# Mutating a minibinder against a RelE/ParE family toxin

The target is a type II toxin-antitoxin system RelE/ParE family toxin from Chromatiaceae.

Target sequence: MTQVRLTRGALDDIRRVLRCSEAEFGVAARTRYRILLDQALRDLAEDQGRIGVKSITDVRPGYFVYHLKWSKARVGGASVGRPRHLLVFSVDATGDVIIAAVAHEREMLERHLNP

Starting binder sequence: VNLLDVIFEAIEDAGMSVTEFELELKDGTWYLWSPNGEPVYFDTDKLTDAEIRRALDAFLARVRQ

Predicted starting complex, target first:
Amino acid sequence: MTQVRLTRGALDDIRRVLRCSEAEFGVAARTRYRILLDQALRDLAEDQGRIGVKSITDVRPGYFVYHLKWSKARVGGASVGRPRHLLVFSVDATGDVIIAAVAHEREMLERHLNP
Amino acid sequence: VNLLDVIFEAIEDAGMSVTEFELELKDGTWYLWSPNGEPVYFDTDKLTDAEIRRALDAFLARVRQ
């Protein structure tokens, strides 16, 4: 089984994303977002090359992104309506998934568009 | 099981920062690694949130020693 490791920075990113979701949309929204994040991490542990995984080697060598929307259908019950974040990860020499960050889709787009 | 929320709450209640820790999913089991390299792990299939929180509180108390 592939291991998934959340770096210190990625864990802090998740904390901030969940706190922002609660502050803007309430506890129920935070809970739905947390469940989606957990599912996405498990989906990458199962298959690091699953549908939705994209290489960003042209921007950052050795890195991939996975938008949370691709795990939305796998969550039972009420789900996040329009997920806005993606996981940024690399794969180490043993094949383990190393989550480097959780980024907002707008932040990734702005980096690509602002030379 | 709300493992991420339980972890964040326990660390913050202990007066620590989540940036001091790493979290790993290995073979279906979650491991929380302390700054000094000591892990705690959970069988989330069998434990309630309260049982996990109690184990986390004990772990964090040891880390602070």
């Amino acid at each position: 089984m592939t291991q998934v490791r959340l770096t210190r920075g990625a864990l802090d990113d998740i904390r901030r994303v969940l706190r922002c979701s609660e502050a803007e949309f309430g506890v129920a929204a935070r809970t739905r977002y947390r469940i989606l994040l957990d599912q996405a991490l498990r989906d990458l542990a199962e298959d690091q090359g699953r549908i939705g995984v994209k290489s960003i080697t042209d921007v950052r060598p050795g890195y991939f992104v996975y938008h949370l929307k691709w795990s939305k259908a796998r969550v039972g019950g009420a789900s996040v309506g329009r997920p806005r974040h993606l996981l940024v990860f690399s794969v180490d020499a043993t094949g383990d998934v190393i989550i480097a960050a959780v980024a907002h889709e707008r932040e990734m787009l702005e980096r690509h568009l602002n030379p | 099981v709300n493992l991420l929320d339980v972890i964040f709450e326990a660390i913050e209640d202990a007066g620590m920062s989540v940036t001091e820790f790493e979290l790993e999913l290995k073979d279906g089991t979650w491991y929380l690694w302390s700054p000094n390299g000591e892990p705690v792990y959970f069988d989330t299939d069998k434990l309630t949130d309260a049982e996990i929180r109690r184990a986390l509180d004990a772990f964090l108390a040891r880390v602070r020693q």

Every structure and binding outcome here is computed, and nothing is measured.

## Step 1: Thr19Asn + Glu24Gln

The binder's loop residue Thr19 touches target Asp12 and makes a backbone hydrogen bond to target Arg8. Glu24, in binder strand 1, only grazes target Gln3, Val4 and Arg5. The double mutation boosts predicted affinity and gives the new working design.

Asn19 keeps the Asp12 contact but loses the Arg8 bond, while Gln24 hydrogen-bonds to Gln3. That amide pairing may explain the gain, though neither mutation is tested alone.

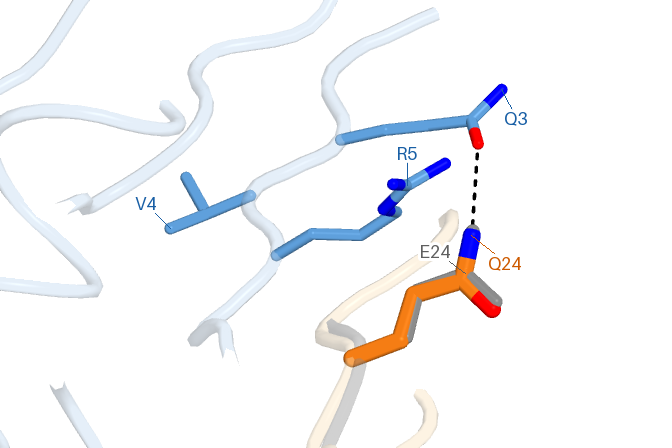
Glu24Gln beside target Gln3, Val4 and Arg5, with the old side chain gray, the new one orange and target residues blue. Throughout, dashed lines are the polar contacts of just the one model drawn; the text goes by what most predictions agree on, which may be fewer bonds.

## Step 2: Phe8Met + Glu20Leu + Glu22Arg

Phe8, in binder helix 1, rests against target Leu11, Ile14, Arg15 and Leu18. The binder's loop residue Glu20 brushes target Arg8, and its strand residue Glu22 contacts target Thr7 and Arg8. With these mutations, binding is predicted to be severely compromised.

No reliable bound arrangement emerges. Losing the aromatic ring, or replacing negative charge with positive near Arg8, could be responsible.

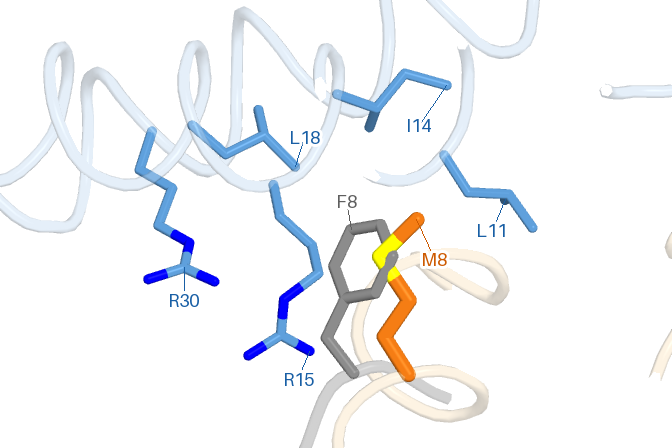
Phe8Met with target Leu11, Ile14, Arg15 and Leu18.

## Step 3: Asn2Glu + Trp30Val

Asn2, in the binder's opening loop, hydrogen-bonds to target Arg34, and Trp30, in strand 2, lies against target Leu41 and Arg42. Predicted affinity after both mutations: reduced.

Glu2 forms a salt bridge with Arg34, but Val30 makes no lasting target contact. The lost aromatic surface probably outweighs the new charge pair.

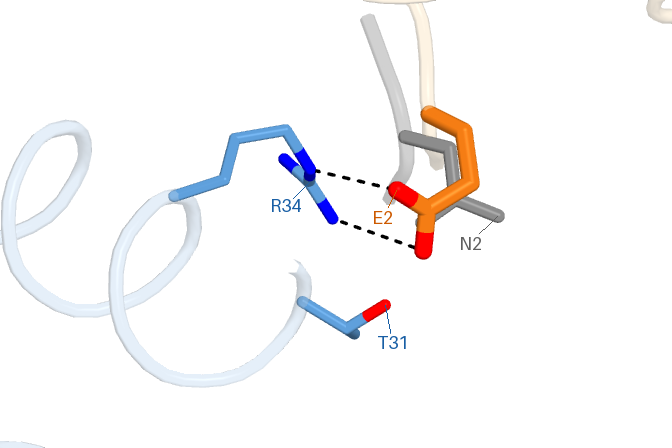
Asn2Glu with target Thr31 and Arg34.

## Step 4: Asn2Pro

Binder Asn2 both touches and hydrogen-bonds to target Arg34. The Asn2Pro mutation sharply compromises predicted affinity.

Pro2 still touches Arg34 but lacks the hydrogen bond, a possible cost in this background. Elsewhere, binder Glu22 gains a salt bridge to target Arg8 and binder Trp30 reaches target Leu6, without making up the loss.

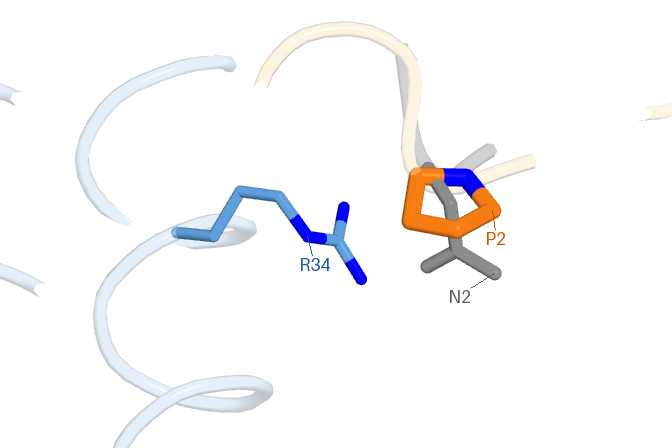
Asn2Pro beside target Arg34.

## Step 5: Phe8Tyr

Binder Phe8 sits against target Leu11, Ile14, Arg15 and Leu18. If it becomes tyrosine, binding is expected to be much weaker.

The binder can no longer be placed with confidence. Tyrosine adds only a hydroxyl, which suggests that this largely nonpolar patch lacks room or a partner for a polar group.

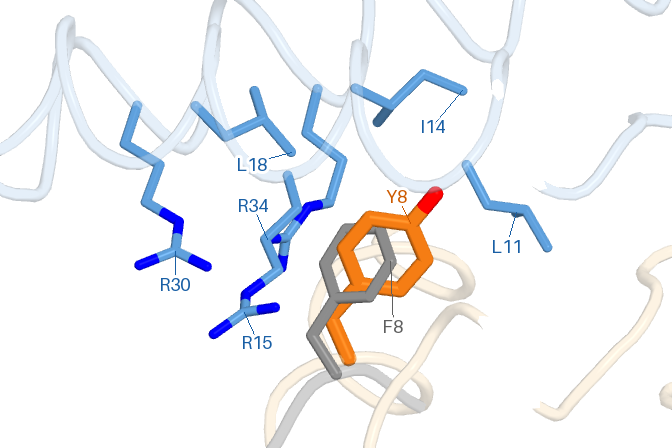
Phe8Tyr with target Leu11, Ile14, Arg15 and Leu18.

## Step 6: Asp5Tyr

Asp5, in binder helix 1, forms salt bridges with target Arg30 and Arg34. Modelled affinity after Asp5Tyr: greatly reduced.

The prediction yields no dependable complex. A bulky, neutral ring presumably cannot stand in for a carboxylate paired with arginines.

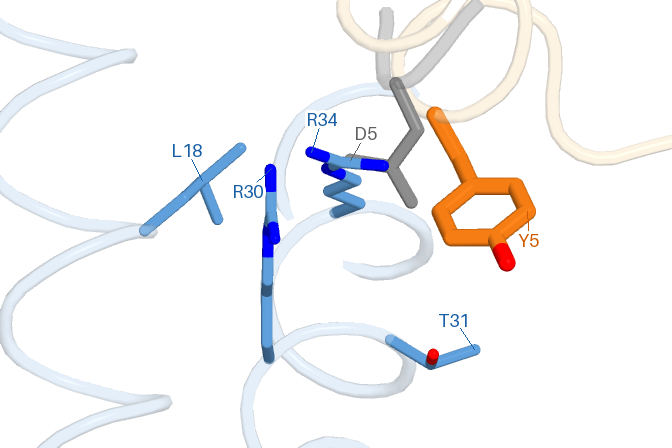
Asp5Tyr with target Leu18, Arg30, Thr31 and Arg34.

## Step 7: Leu3Phe + Phe21Asn + Glu22Gln

In the binder, helix residue Leu3 has no persistent target contact, loop residue Phe21 skims target Thr7, Arg8 and Leu11, and Glu22 touches target Thr7 and Arg8. The triple mutation heavily compromises computed affinity.

The binding mode becomes uncertain. Phe21 may support the binder's own fold, and Glu22's charge may suit Arg8, but the effects cannot be separated.

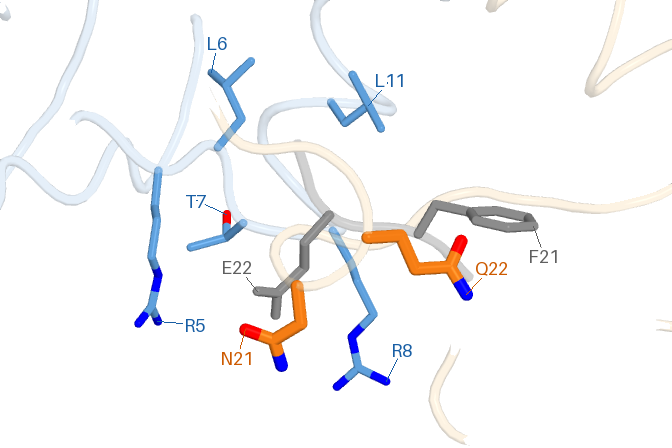
Glu22Gln and Phe21Asn laid onto the earlier design's pose, near target Thr7, Arg8 and Leu11.

## Step 8: Asp5Gln + Leu23Trp

Binder Asp5 pairs with target Arg30 and Arg34. Leu23, in binder strand 1, shares a backbone hydrogen bond with target Leu6 and nestles against target Leu6 and Leu11. With both replaced, binding is predicted to be far poorer.

No convincing complex forms. Glutamine removes the charge and tryptophan may crowd the strand pairing; either could suffice.

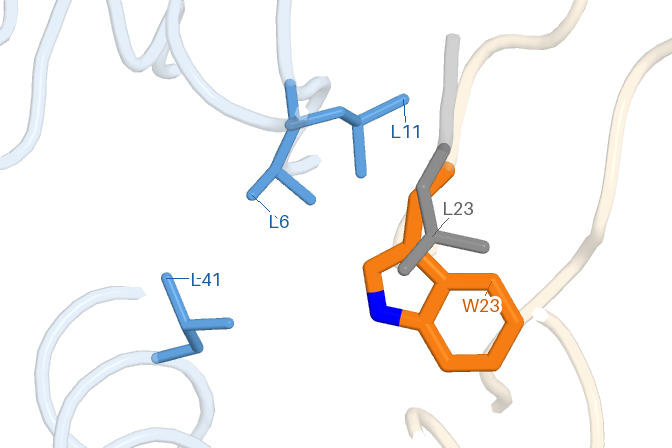
Leu23Trp with target Leu6, Leu11 and Leu41.

## Step 9: Asp5Glu

This mutation lengthens binder Asp5, the partner of target Arg30 and Arg34, by one methylene. Predicted affinity after Asp5Glu: steeply reduced.

Although the charge is preserved, the binder finds no reliable placement. The salt bridges seem to depend on aspartate's short reach as well.

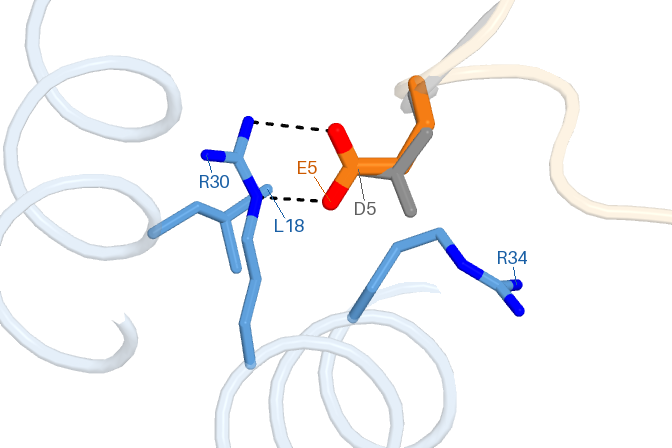
Asp5Glu with target Leu18, Arg30 and Arg34.

## Step 10: Asn2Gln + Leu4Lys

Binder Asn2 hydrogen-bonds to target Arg34, and Leu4, in helix 1, leans on the same arginine. The pair of mutations strongly compromises predicted affinity.

The modelled complex is too uncertain to assign contacts. Repulsion between Lys4 and Arg34 is plausible, though the longer Gln2 may contribute.

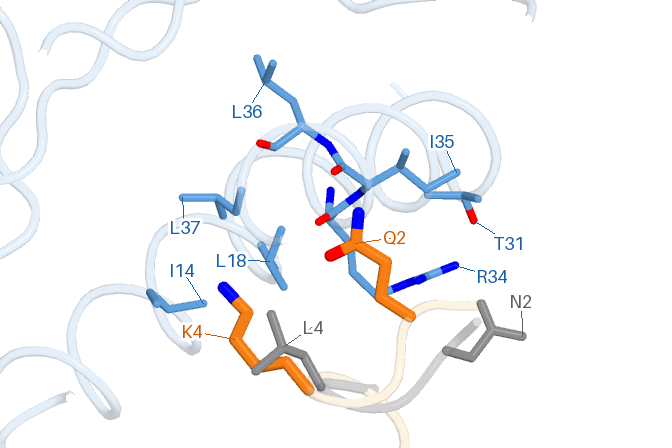
Leu4Lys and Asn2Gln laid onto the earlier design's pose, near target Ile14, Leu18, Arg34 and Leu37.

## Step 11: Thr29Ile + Tyr41Arg

Thr29 and Tyr41, in binder strands 2 and 3, make no sustained contact with the target. If both are mutated, binding is expected to improve, and both mutations join the working design.

Neither new side chain engages the target, although binder Asp27 now touches target Met1. The contacts do not clearly explain the gain; isoleucine's preference for strands might steady the binder's sheet.

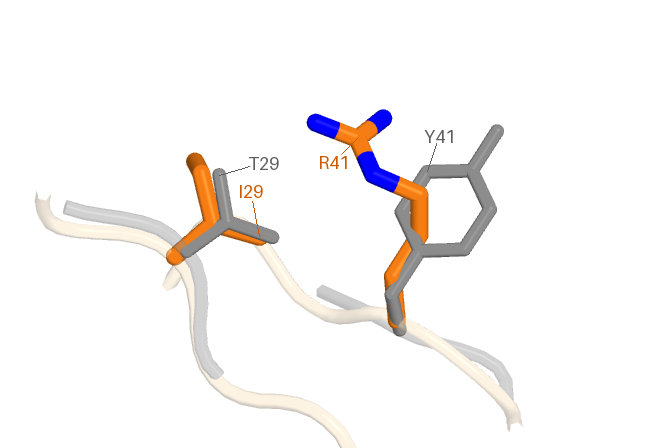
Thr29Ile and Tyr41Arg, with no target residue close enough to draw.

## Step 12: Phe8Val

In the working design, Phe8 contacts target Leu11, Ile14 and Arg15. The Phe8Val mutation severely compromises modelled affinity.

No trustworthy bound position remains. Valine is nonpolar, but probably too short to cover the patch, and its branching suits helices poorly.

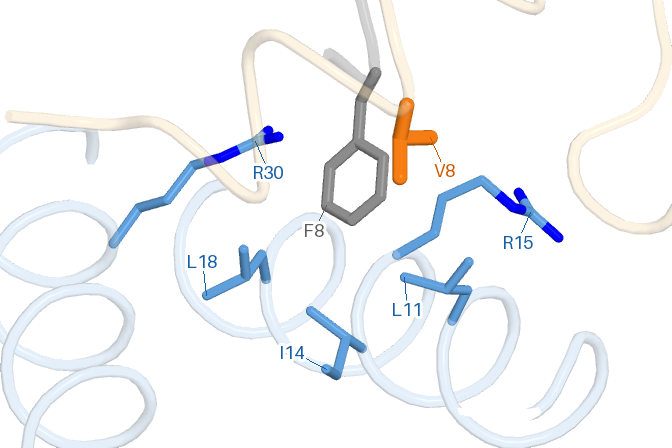
Phe8Val with target Leu11, Ile14, Arg15 and Leu18.

## Step 13: Asp5Gln + Phe8Tyr + Glu22Phe

Binder Asp5 pairs with target Arg30 and Arg34, and binder Phe8 covers target Leu11, Ile14 and Arg15. Binder Glu22 touches target Thr7 and Arg8 and now forms a salt bridge with target Arg5. With all three mutated, binding is predicted to be much worse.

The complex is again unresolved. Phe8Tyr was already damaging alone, and removing two acids from an arginine-rich interface probably adds to the harm.

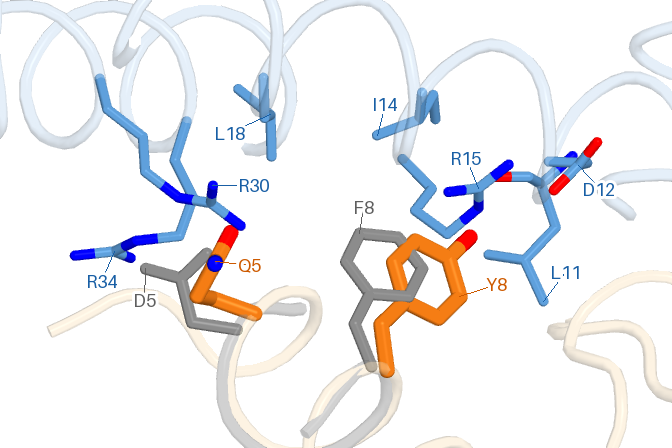
Phe8Tyr and Asp5Gln laid onto the earlier design's pose, near target Leu11, Ile14, Arg15, Arg30 and Arg34.

## Step 14: Asn2Pro + Trp30Tyr + Asp49Ser

Binder Asn2 hydrogen-bonds to target Arg34, binder Trp30 touches target Leu41, and Asp49, in binder helix 2, has no regular target contact. Predicted affinity after the three mutations: improved. All enter the working design.

Pro2 rests on Arg34, Tyr30 hydrogen-bonds to target Asp38, and Ser49 stays out of contact. Binder Leu25 also reaches target Leu41, and binder Gly28 gains a backbone hydrogen bond to target Arg42. Asn2Pro alone was very costly in an earlier background, so the new bonds around Tyr30 may compensate, but no single mutation can be credited.

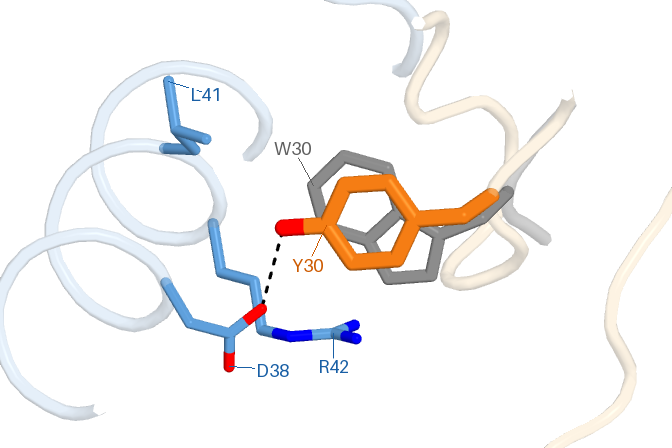
Trp30Tyr with target Asp38, Leu41 and Arg42.

## Step 15: Phe42Leu

Phe42 lies in a binder loop with no stable target contact. The Phe42Leu mutation boosts predicted affinity and is carried forward.

Leu42 does not engage the target either. Binder Tyr30 gains contact with target Leu41, while binder Glu12 loses a salt bridge to target Arg15. Repacking within the binder is possible, but the contacts leave the cause unclear.

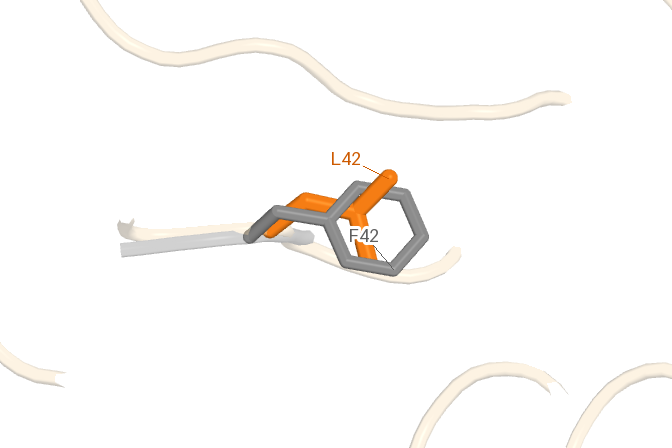
Phe42Leu, with no target residue near enough to show.

## Step 16: Leu4Phe

Binder Leu4 lies against target Arg34. If it becomes phenylalanine, binding is expected to be essentially untouched, so the working design keeps leucine.

Phe4 retains the Arg34 contact and also reaches target Ile14 and Asp38. The cost of fitting a larger ring may cancel the benefit of the added surface.

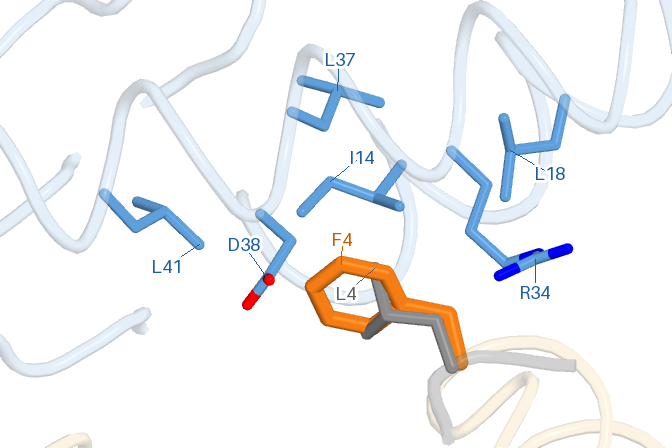
Leu4Phe with target Ile14, Arg34 and Asp38.

## The final design

The best design is the one from step 15, carrying Asn2Pro + Thr19Asn + Glu24Gln + Thr29Ile + Trp30Tyr + Tyr41Arg + Phe42Leu + Asp49Ser. Its predicted binding is far better than the starting binder's, and its interface is modelled with confidence.

Final sequence: VPLLDVIFEAIEDAGMSVNEFELQLKDGIYYLWSPNGEPVRLDTDKLTSAEIRRALDAFLARVRQ

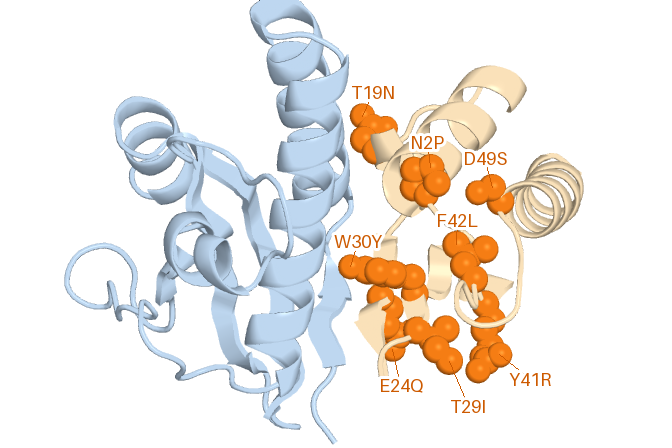
The final complex, with the target pale blue, the binder pale orange and side chains that differ from the start as orange spheres.

## What this target wants from a binder

The predictions favor a binder helix with aspartate at position 5, facing target Arg30 and Arg34, and phenylalanine at position 8, against target Leu11, Ile14 and Arg15. Even the conservative Asp5Glu and Phe8Tyr are very costly. Binder position 4 accepts either leucine or phenylalanine.

They also favor a binder strand whose Leu23 and Leu25 pair through the backbone with target Leu6 and Val4 while supplying nonpolar contacts. In the best design, binder Gln24 bonds to target Gln3, and binder Tyr30 meets target Asp38 and Leu41, although both arrived alongside other mutations. Positions outside the interface can help too.

The predictions argue against shrinking binder position 30 to valine, enlarging position 23 to tryptophan, or placing positive charge at positions 4 and 22 near the target's arginines. Each of these cautions rests on combined mutations, so it is less certain than the case for keeping Asp5 and Phe8.